Engineer: The target is plasmid stabilization protein: MSLTYQLTLNRDAIKFVAKQERAVQERIRKSLLGLTVRPPVGDIRPMKGYDKRFRLRVGSYRILFEINHQEQVIYILAIDNRGDIY

The starting antibody Fv, numbered sequentially along each chain, is: VH: EVQLVESGGGLVQPGGSLRLSCAASGFTFRFYYMNWVRQAPGKGLEWVGEIDIESYGYTTHYAESVKGRFTISRDDSKNSLYLQMNSLKTEDTAVYYCARARFILNPLGYGYRQVDPWGQGTTVTVSS VL: DIVMTQTPLSLSVTPGQPASISCKSSQSLQSPLISNNLNWVLQKPGQSPQRLIYEASKRASGVPDRFSGSGSGTDFTLKISRVEAEDVGVYYCMQTLSDLTFGQGTKLEIK

Here is the predicted structure of the unmutated complex.
Amino acid sequence: MSLTYQLTLNRDAIKFVAKQERAVQERIRKSLLGLTVRPPVGDIRPMKGYDKRFRLRVGSYRILFEINHQEQVIYILAIDNRGDIY
Amino acid sequence: EVQLVESGGGLVQPGGSLRLSCAASGFTFRFYYMNWVRQAPGKGLEWVGEIDIESYGYTTHYAESVKGRFTISRDDSKNSLYLQMNSLKTEDTAVYYCARARFILNPLGYGYRQVDPWGQGTTVTVSS
Amino acid sequence: DIVMTQTPLSLSVTPGQPASISCKSSQSLQSPLISNNLNWVLQKPGQSPQRLIYEASKRASGVPDRFSGSGSGTDFTLKISRVEAEDVGVYYCMQTLSDLTFGQGTKLEIK
Repeated sequence: MSLTYQLTLNRDAIKFVAKQERAVQERIRKSLLGLTVRPPVGDIRPMKGYDKRFRLRVGSYRILFEINHQEQVIYILAIDNRGDIY
Repeated sequence: EVQLVESGGGLVQPGGSLRLSCAASGFTFRFYYMNWVRQAPGKGLEWVGEIDIESYGYTTHYAESVKGRFTISRDDSKNSLYLQMNSLKTEDTAVYYCARARFILNPLGYGYRQVDPWGQGTTVTVSS
Repeated sequence: DIVMTQTPLSLSVTPGQPASISCKSSQSLQSPLISNNLNWVLQKPGQSPQRLIYEASKRASGVPDRFSGSGSGTDFTLKISRVEAEDVGVYYCMQTLSDLTFGQGTKLEIK
């Protein structure tokens, strides 16, 4: 049995996902679930200039999050599409 | 033990102002968005508004019936939530509750909003 | 705006008998990342509201198994298999998909 962290989202992340096609919604949902296990699943990198913030890449999508290990909670800060940035 | 305790209710005349407080204990307050819900005498529950956490800029949302008159704020260093009520009307007469909220993923990866606990309430009476 | 409609608005039940409360929403309470965002809340006489059921069918901690919730989308039901004296109060369905919106409440009394 792996440890399982709780994962929370904000209103903006929920709104963003709701606008995507169903297949994208399902990919994002599965990727978020992968963050709740130890070791976490996915392409996770720390964010420069932020001590407790990370990003998870899911294709062209980016998921920004913070981890509170003491409470075992993951805070999803943003979900966006960076595929054709600029 | 998780507790929310409202205070600051009382009698006020129409057009007046009042500030409610909600003191939190037993949990990490800064990680939860907070709600105000009210209940007029003999009536059901009515959402008043909410305030988000610091990482989301403490963004607030309000029911249409109070927008422009009520302001929600929080002080995470004091584990406290506030409701500033201005331009009060007789229809604002109610018991005011604070309620804790956050969004949690279930084991299948679907979210649900957890809204608990609720405070004990503080009574506001707007009457001439 | 999501409108929540409860029926009946009051119930008078003999102890030991079942009770059933219906809640209908004007919009589906499911979305792609969100399970059924229907909650049942109990307000006992003189007390603040307390969570009874979340995710349409899951009991909150400490809630007896005689309480069961069911339904999805727009139609939801709370059942009490054997009503007890301590079950007296007002039951609200509450949607949490966006804002918080409540049904009108169902007052449960014991005969």

Analyst: All structures and binding effects here are computed predictions, not measurements.

Engineer: What does light S98->N do to complex formation?

Analyst: It is predicted to leave it about the same. Either residue at this CDR-L3 position hydrogen-bonds to target R11 through its backbone. The start remains the parent sequence.

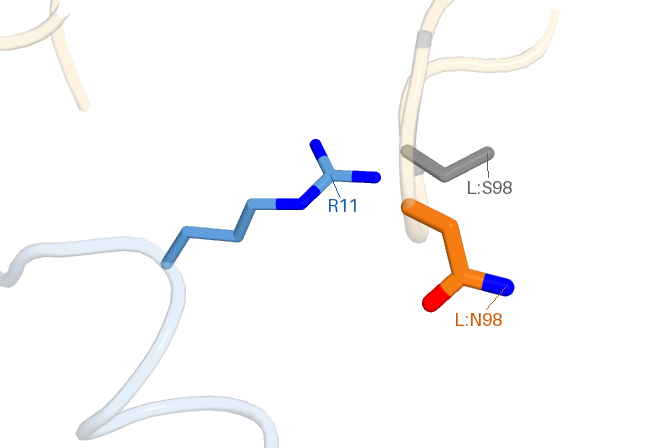
Light S98->N beside target R11, with the old side chain gray, the new one orange and the target blue. The close-ups each come from a single predicted structure, whose polar contacts are dashed; the text follows the consensus of the predictions, so the two can differ.

Engineer: With heavy R113->Y, would binding suffer?

Analyst: No, predicted binding improves greatly, and this candidate becomes the parent sequence. The CDR-H3 arginine puts a positive charge near target R11, whereas tyrosine packs against it, probably trading repulsion for a useful contact. Heavy Y33 and F103 also gain hydrogen bonds to the target backbone, though light D99 loses its salt bridge.

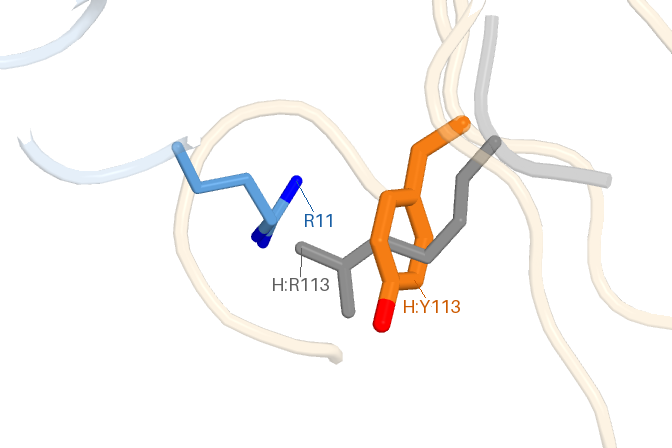
Heavy R113->Y beside target R11.

Engineer: Does heavy Y33->F hurt binding?

Analyst: Yes, it is predicted to. This CDR-H1 tyrosine rests against target R11 and hydrogen-bonds to the backbone of target L9 and R11. Phenylalanine lacks the hydroxyl and only grazes that loop, and two CDR-H3 backbone bonds also disappear.

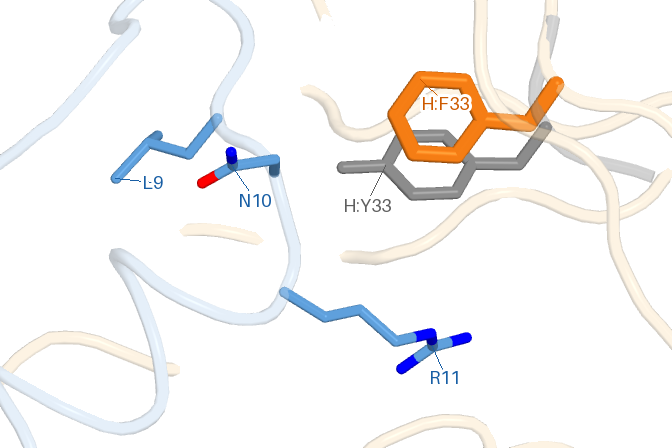
Heavy Y33->F near target L9, N10 and R11.

Engineer: How does heavy L105->G affect complex formation?

Analyst: It is predicted to be strongly disfavoured. This CDR-H3 leucine packs against target L7 and L32 and pairs backbones with the former. Glycine yields no reliable pose, so lost hydrophobic packing and a floppier loop are only likely explanations.

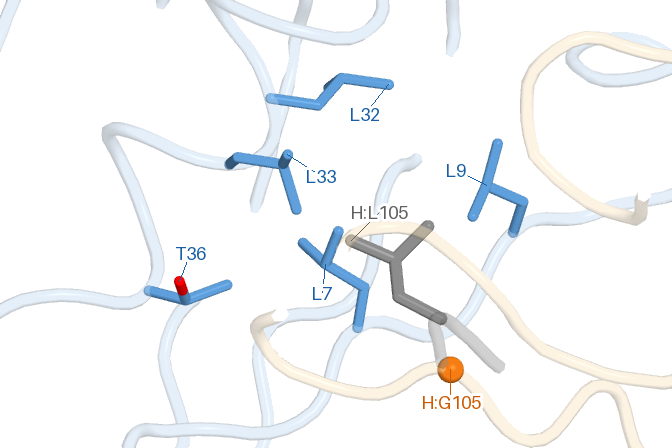
Heavy L105->G with target L7, L9, L32, L33 and T36.

Engineer: Would binding suffer with light S98->W?

Analyst: Yes, predicted binding drops. Serine scarcely reaches target R11 in the current parent sequence. Tryptophan bonds to it through the backbone and lies against target K15, so added contacts need not mean a better candidate.

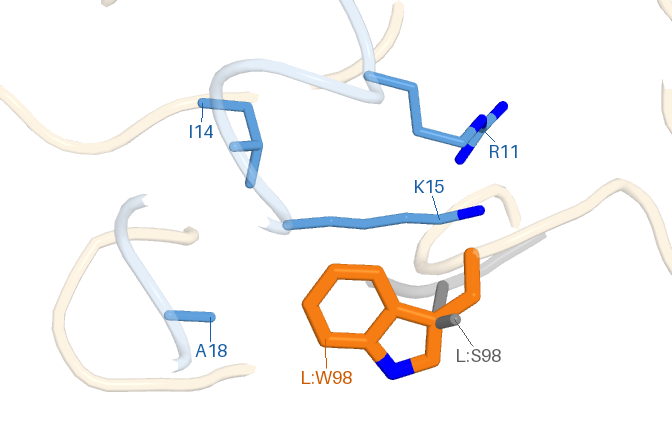
Light S98->W with target R11, I14, K15 and A18.

Engineer: Does light S98->Y hurt?

Analyst: Yes, modelled binding weakens. Tyrosine also reaches target K15, but heavy Y33, R102 and F103 each lose a hydrogen bond, suggesting a cost elsewhere in the interface.

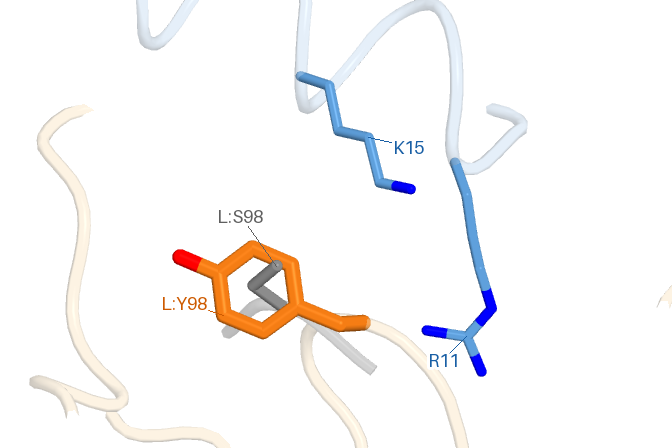
Light S98->Y near target R11 and K15.

Engineer: What is the prediction for heavy Y56->W?

Analyst: Complex formation is expected to be disfavoured. This CDR-H2 tyrosine hydrogen-bonds to target T8 and I76 amid broad packing. Tryptophan bonds to target N10 and L77 instead and lies toward target D12 and A13, perhaps because the larger ring cannot fit the same way.

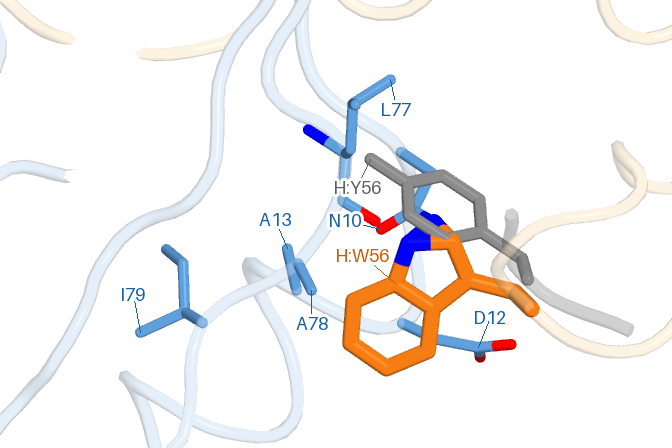
Heavy Y56->W near target N10, D12, A13 and L77, with the old binder overlaid on the new pose.

Engineer: If heavy Y33->Q is made, does binding suffer?

Analyst: Yes, computed binding falls. Glutamine touches target N10 but misses tyrosine's bonds to the backbone of target L9 and R11. Since phenylalanine also falls short, the position seems to need both ring and hydroxyl.

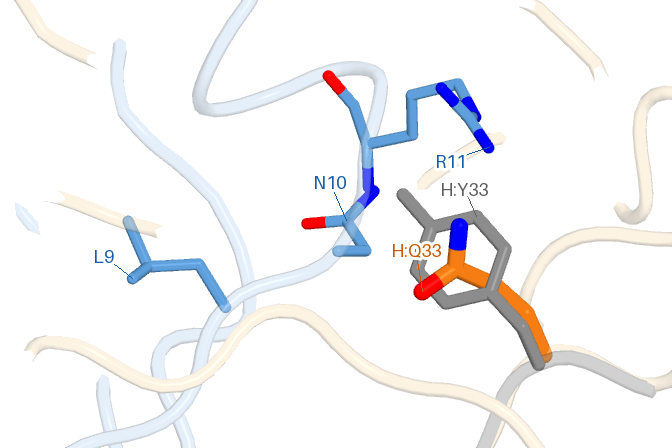
Heavy Y33->Q near target L9, N10 and R11, with the old binder overlaid on the new pose.

Engineer: Does heavy I104->W hurt binding?

Analyst: Yes, the predicted loss is large. This CDR-H3 isoleucine sits against Q6 and T8 on a target strand, while tryptophan keeps only the first contact. A compact, branched side chain may suit that surface better.

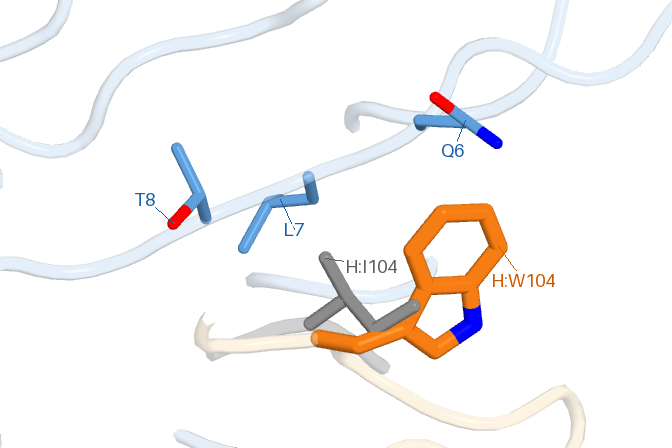
Heavy I104->W beside target Q6, L7 and T8.

Engineer: What does light L97->F do to complex formation?

Analyst: It is predicted to be disfavoured. Both CDR-L3 residues merely brush target R11, so local contacts do not explain it. Elsewhere, heavy Y33 and F103 each lose a contact with that arginine.

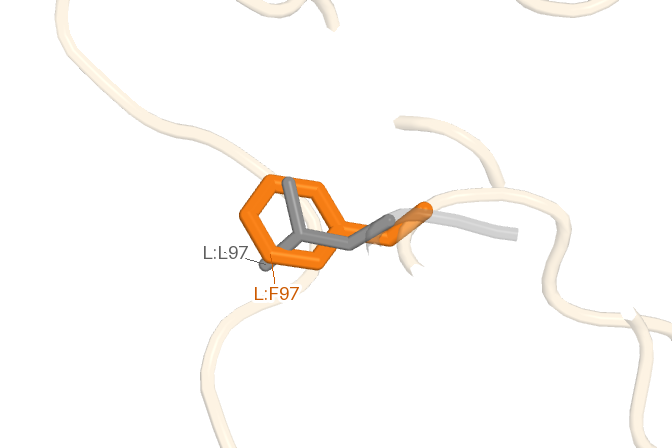
Light L97->F, with no target residue close enough to draw.

Engineer: Would light L33->Y make binding suffer?

Analyst: Yes, predicted binding suffers badly. This CDR-L1 leucine nestles among target V17, Q25, I28 and R29. Tyrosine may be too bulky there, but its candidate cannot be placed with confidence.

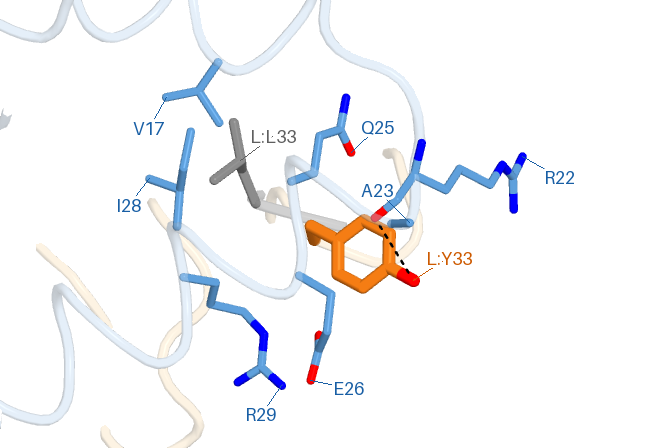
Light L33->Y with target residues including V17, Q25, I28 and R29.

Engineer: Does light S98->A hurt?

Analyst: Yes, modelled binding falls sharply. Alanine makes a backbone hydrogen bond to target R11, while heavy F103 loses its packing there and its backbone bond to target L9. The size of the drop is unexplained, but bulk alone cannot account for this position's results.

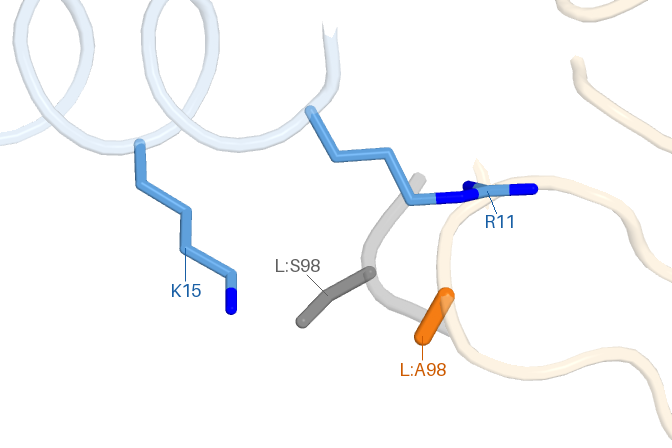
Light S98->A near target R11 and K15.

Engineer: How does complex formation fare with light P32->L?

Analyst: It is predicted to be disfavoured. Leucine keeps proline's packing against target R22, Q25 and E26, but its backbone bond moves from target R29 to Q25. Proline's rigidity may help position CDR-L1.

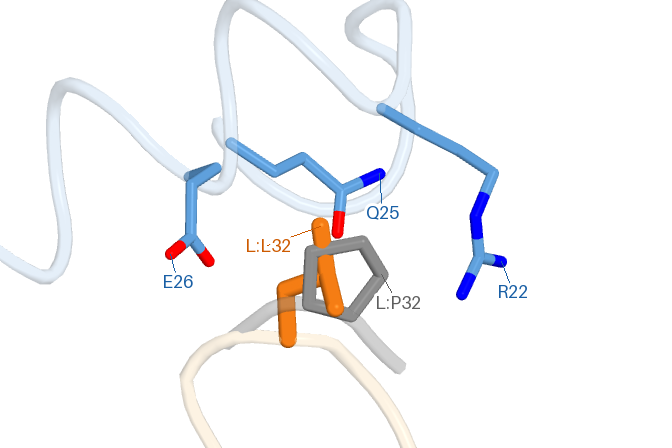
Light P32->L beside target R22, Q25 and E26.

Engineer: Would binding suffer with light P32->S?

Analyst: Yes, a steep decline is predicted. Serine's backbone bonds to target Q25 and R29, but the packing against target R22 is gone. Both replacements also cost light L33 its contact with target Q25, consistent with proline shaping the loop.

{FIG14 }
Light P32->S beside target R22, Q25 and E26.

Engineer: Heavy Y56->F comes just before that serine candidate in the series, on the same parent sequence. Does it hurt binding?

Analyst: Yes, predicted binding is far weaker. Phenylalanine retains most of the packing but loses the hydrogen bonds to target T8 and I76. Polar contacts seem to matter more here than the ring.

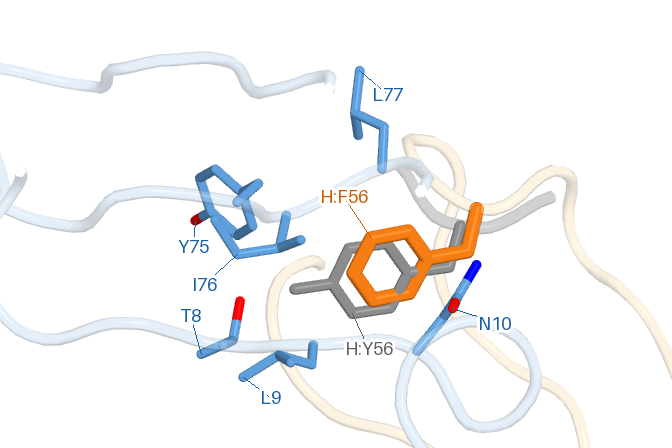
Heavy Y56->F with target T8, L9, N10, Y75, I76 and L77.

Engineer: And following it, is light P32->S carried forward?

Analyst: No. With its large predicted loss, the parent sequence still carries only heavy R113->Y.

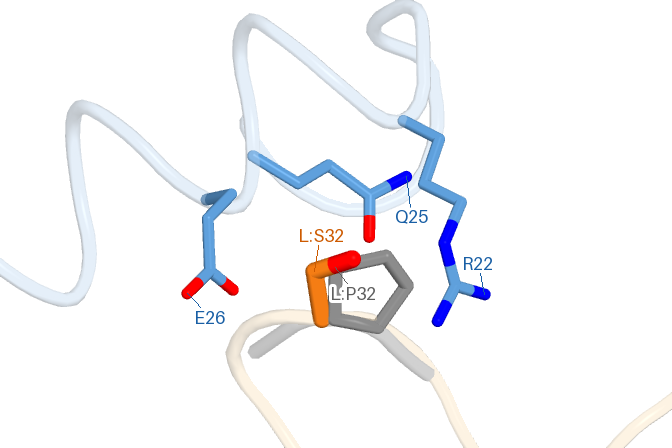
Light P32->S beside target R22, Q25 and E26.

Engineer: What does heavy Y56->D do to complex formation?

Analyst: It is predicted to be strongly favoured, making this the parent sequence. The pose shifts, and aspartate leaves tyrosine's partners, target T8 and I76, to hydrogen-bond with target N10 and the backbone of target R11 and D12. Heavy D52 gains a salt bridge to target R11. This polar network apparently outweighs the lost packing of heavy Y113 and two like-charge approaches, heavy D56 to target D12 and heavy R30 to target R53.

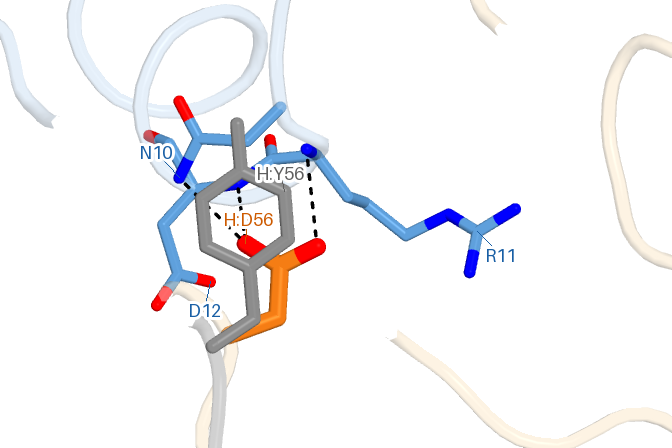
Heavy Y56->D near target N10, R11 and D12, with the old binder overlaid on the new pose.

Engineer: With heavy G111->P, would binding suffer?

Analyst: No, predicted binding improves, and the edit is kept. Glycine hardly meets target L9, whereas proline packs against target I14 and may stiffen CDR-H3. CDR-H1 gains contacts with target E71, Y75 and L77, though heavy D56 lets go of target N10.

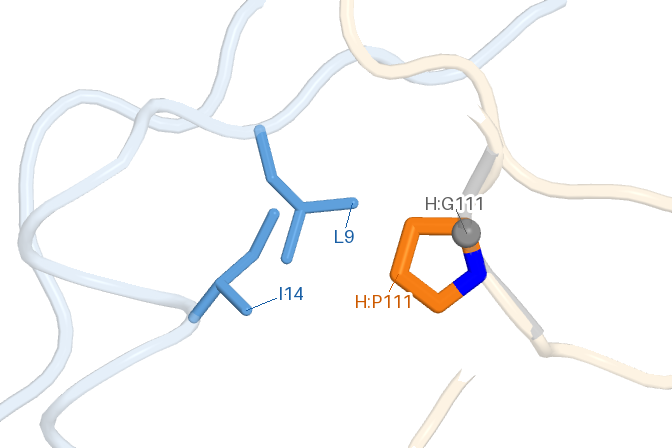
Heavy G111->P beside target L9 and I14.

Engineer: Which candidate ranks best overall?

Analyst: The one combining heavy R113->Y, Y56->D and G111->P, predicted to bind far better than the start, with a confidently modelled interface: VH: EVQLVESGGGLVQPGGSLRLSCAASGFTFRFYYMNWVRQAPGKGLEWVGEIDIESDGYTTHYAESVKGRFTISRDDSKNSLYLQMNSLKTEDTAVYYCARARFILNPLGYPYYQVDPWGQGTTVTVSS VL: DIVMTQTPLSLSVTPGQPASISCKSSQSLQSPLISNNLNWVLQKPGQSPQRLIYEASKRASGVPDRFSGSGSGTDFTLKISRVEAEDVGVYYCMQTLSDLTFGQGTKLEIK

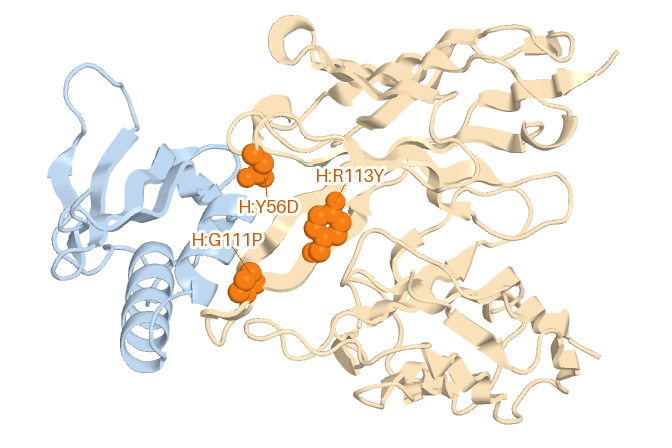
The final complex, target pale blue and binder pale orange, with side chains that differ from the start as orange spheres.

Engineer: What does this target want from a binder?

Analyst: The predictions favour acids and aromatics around target R11: heavy E50 and D52 for salt bridges, heavy D56 and Y33 for hydrogen bonds to its backbone, and heavy F103 for packing. They also favour a CDR-H3 that pairs backbones with target L7 and L9 and offers compact hydrophobic side chains at heavy I104, L105 and P111. Heavy F31 and Y32 add aromatic packing against target Y75.

On the light chain, they favour keeping P32, L33, L97 and a small polar residue at 98. They argue against a positive charge at heavy 113, glycine at heavy 105, side chains unable to hydrogen-bond at heavy 33 or 56, and large rings at heavy 104 or light 33, 97 and 98.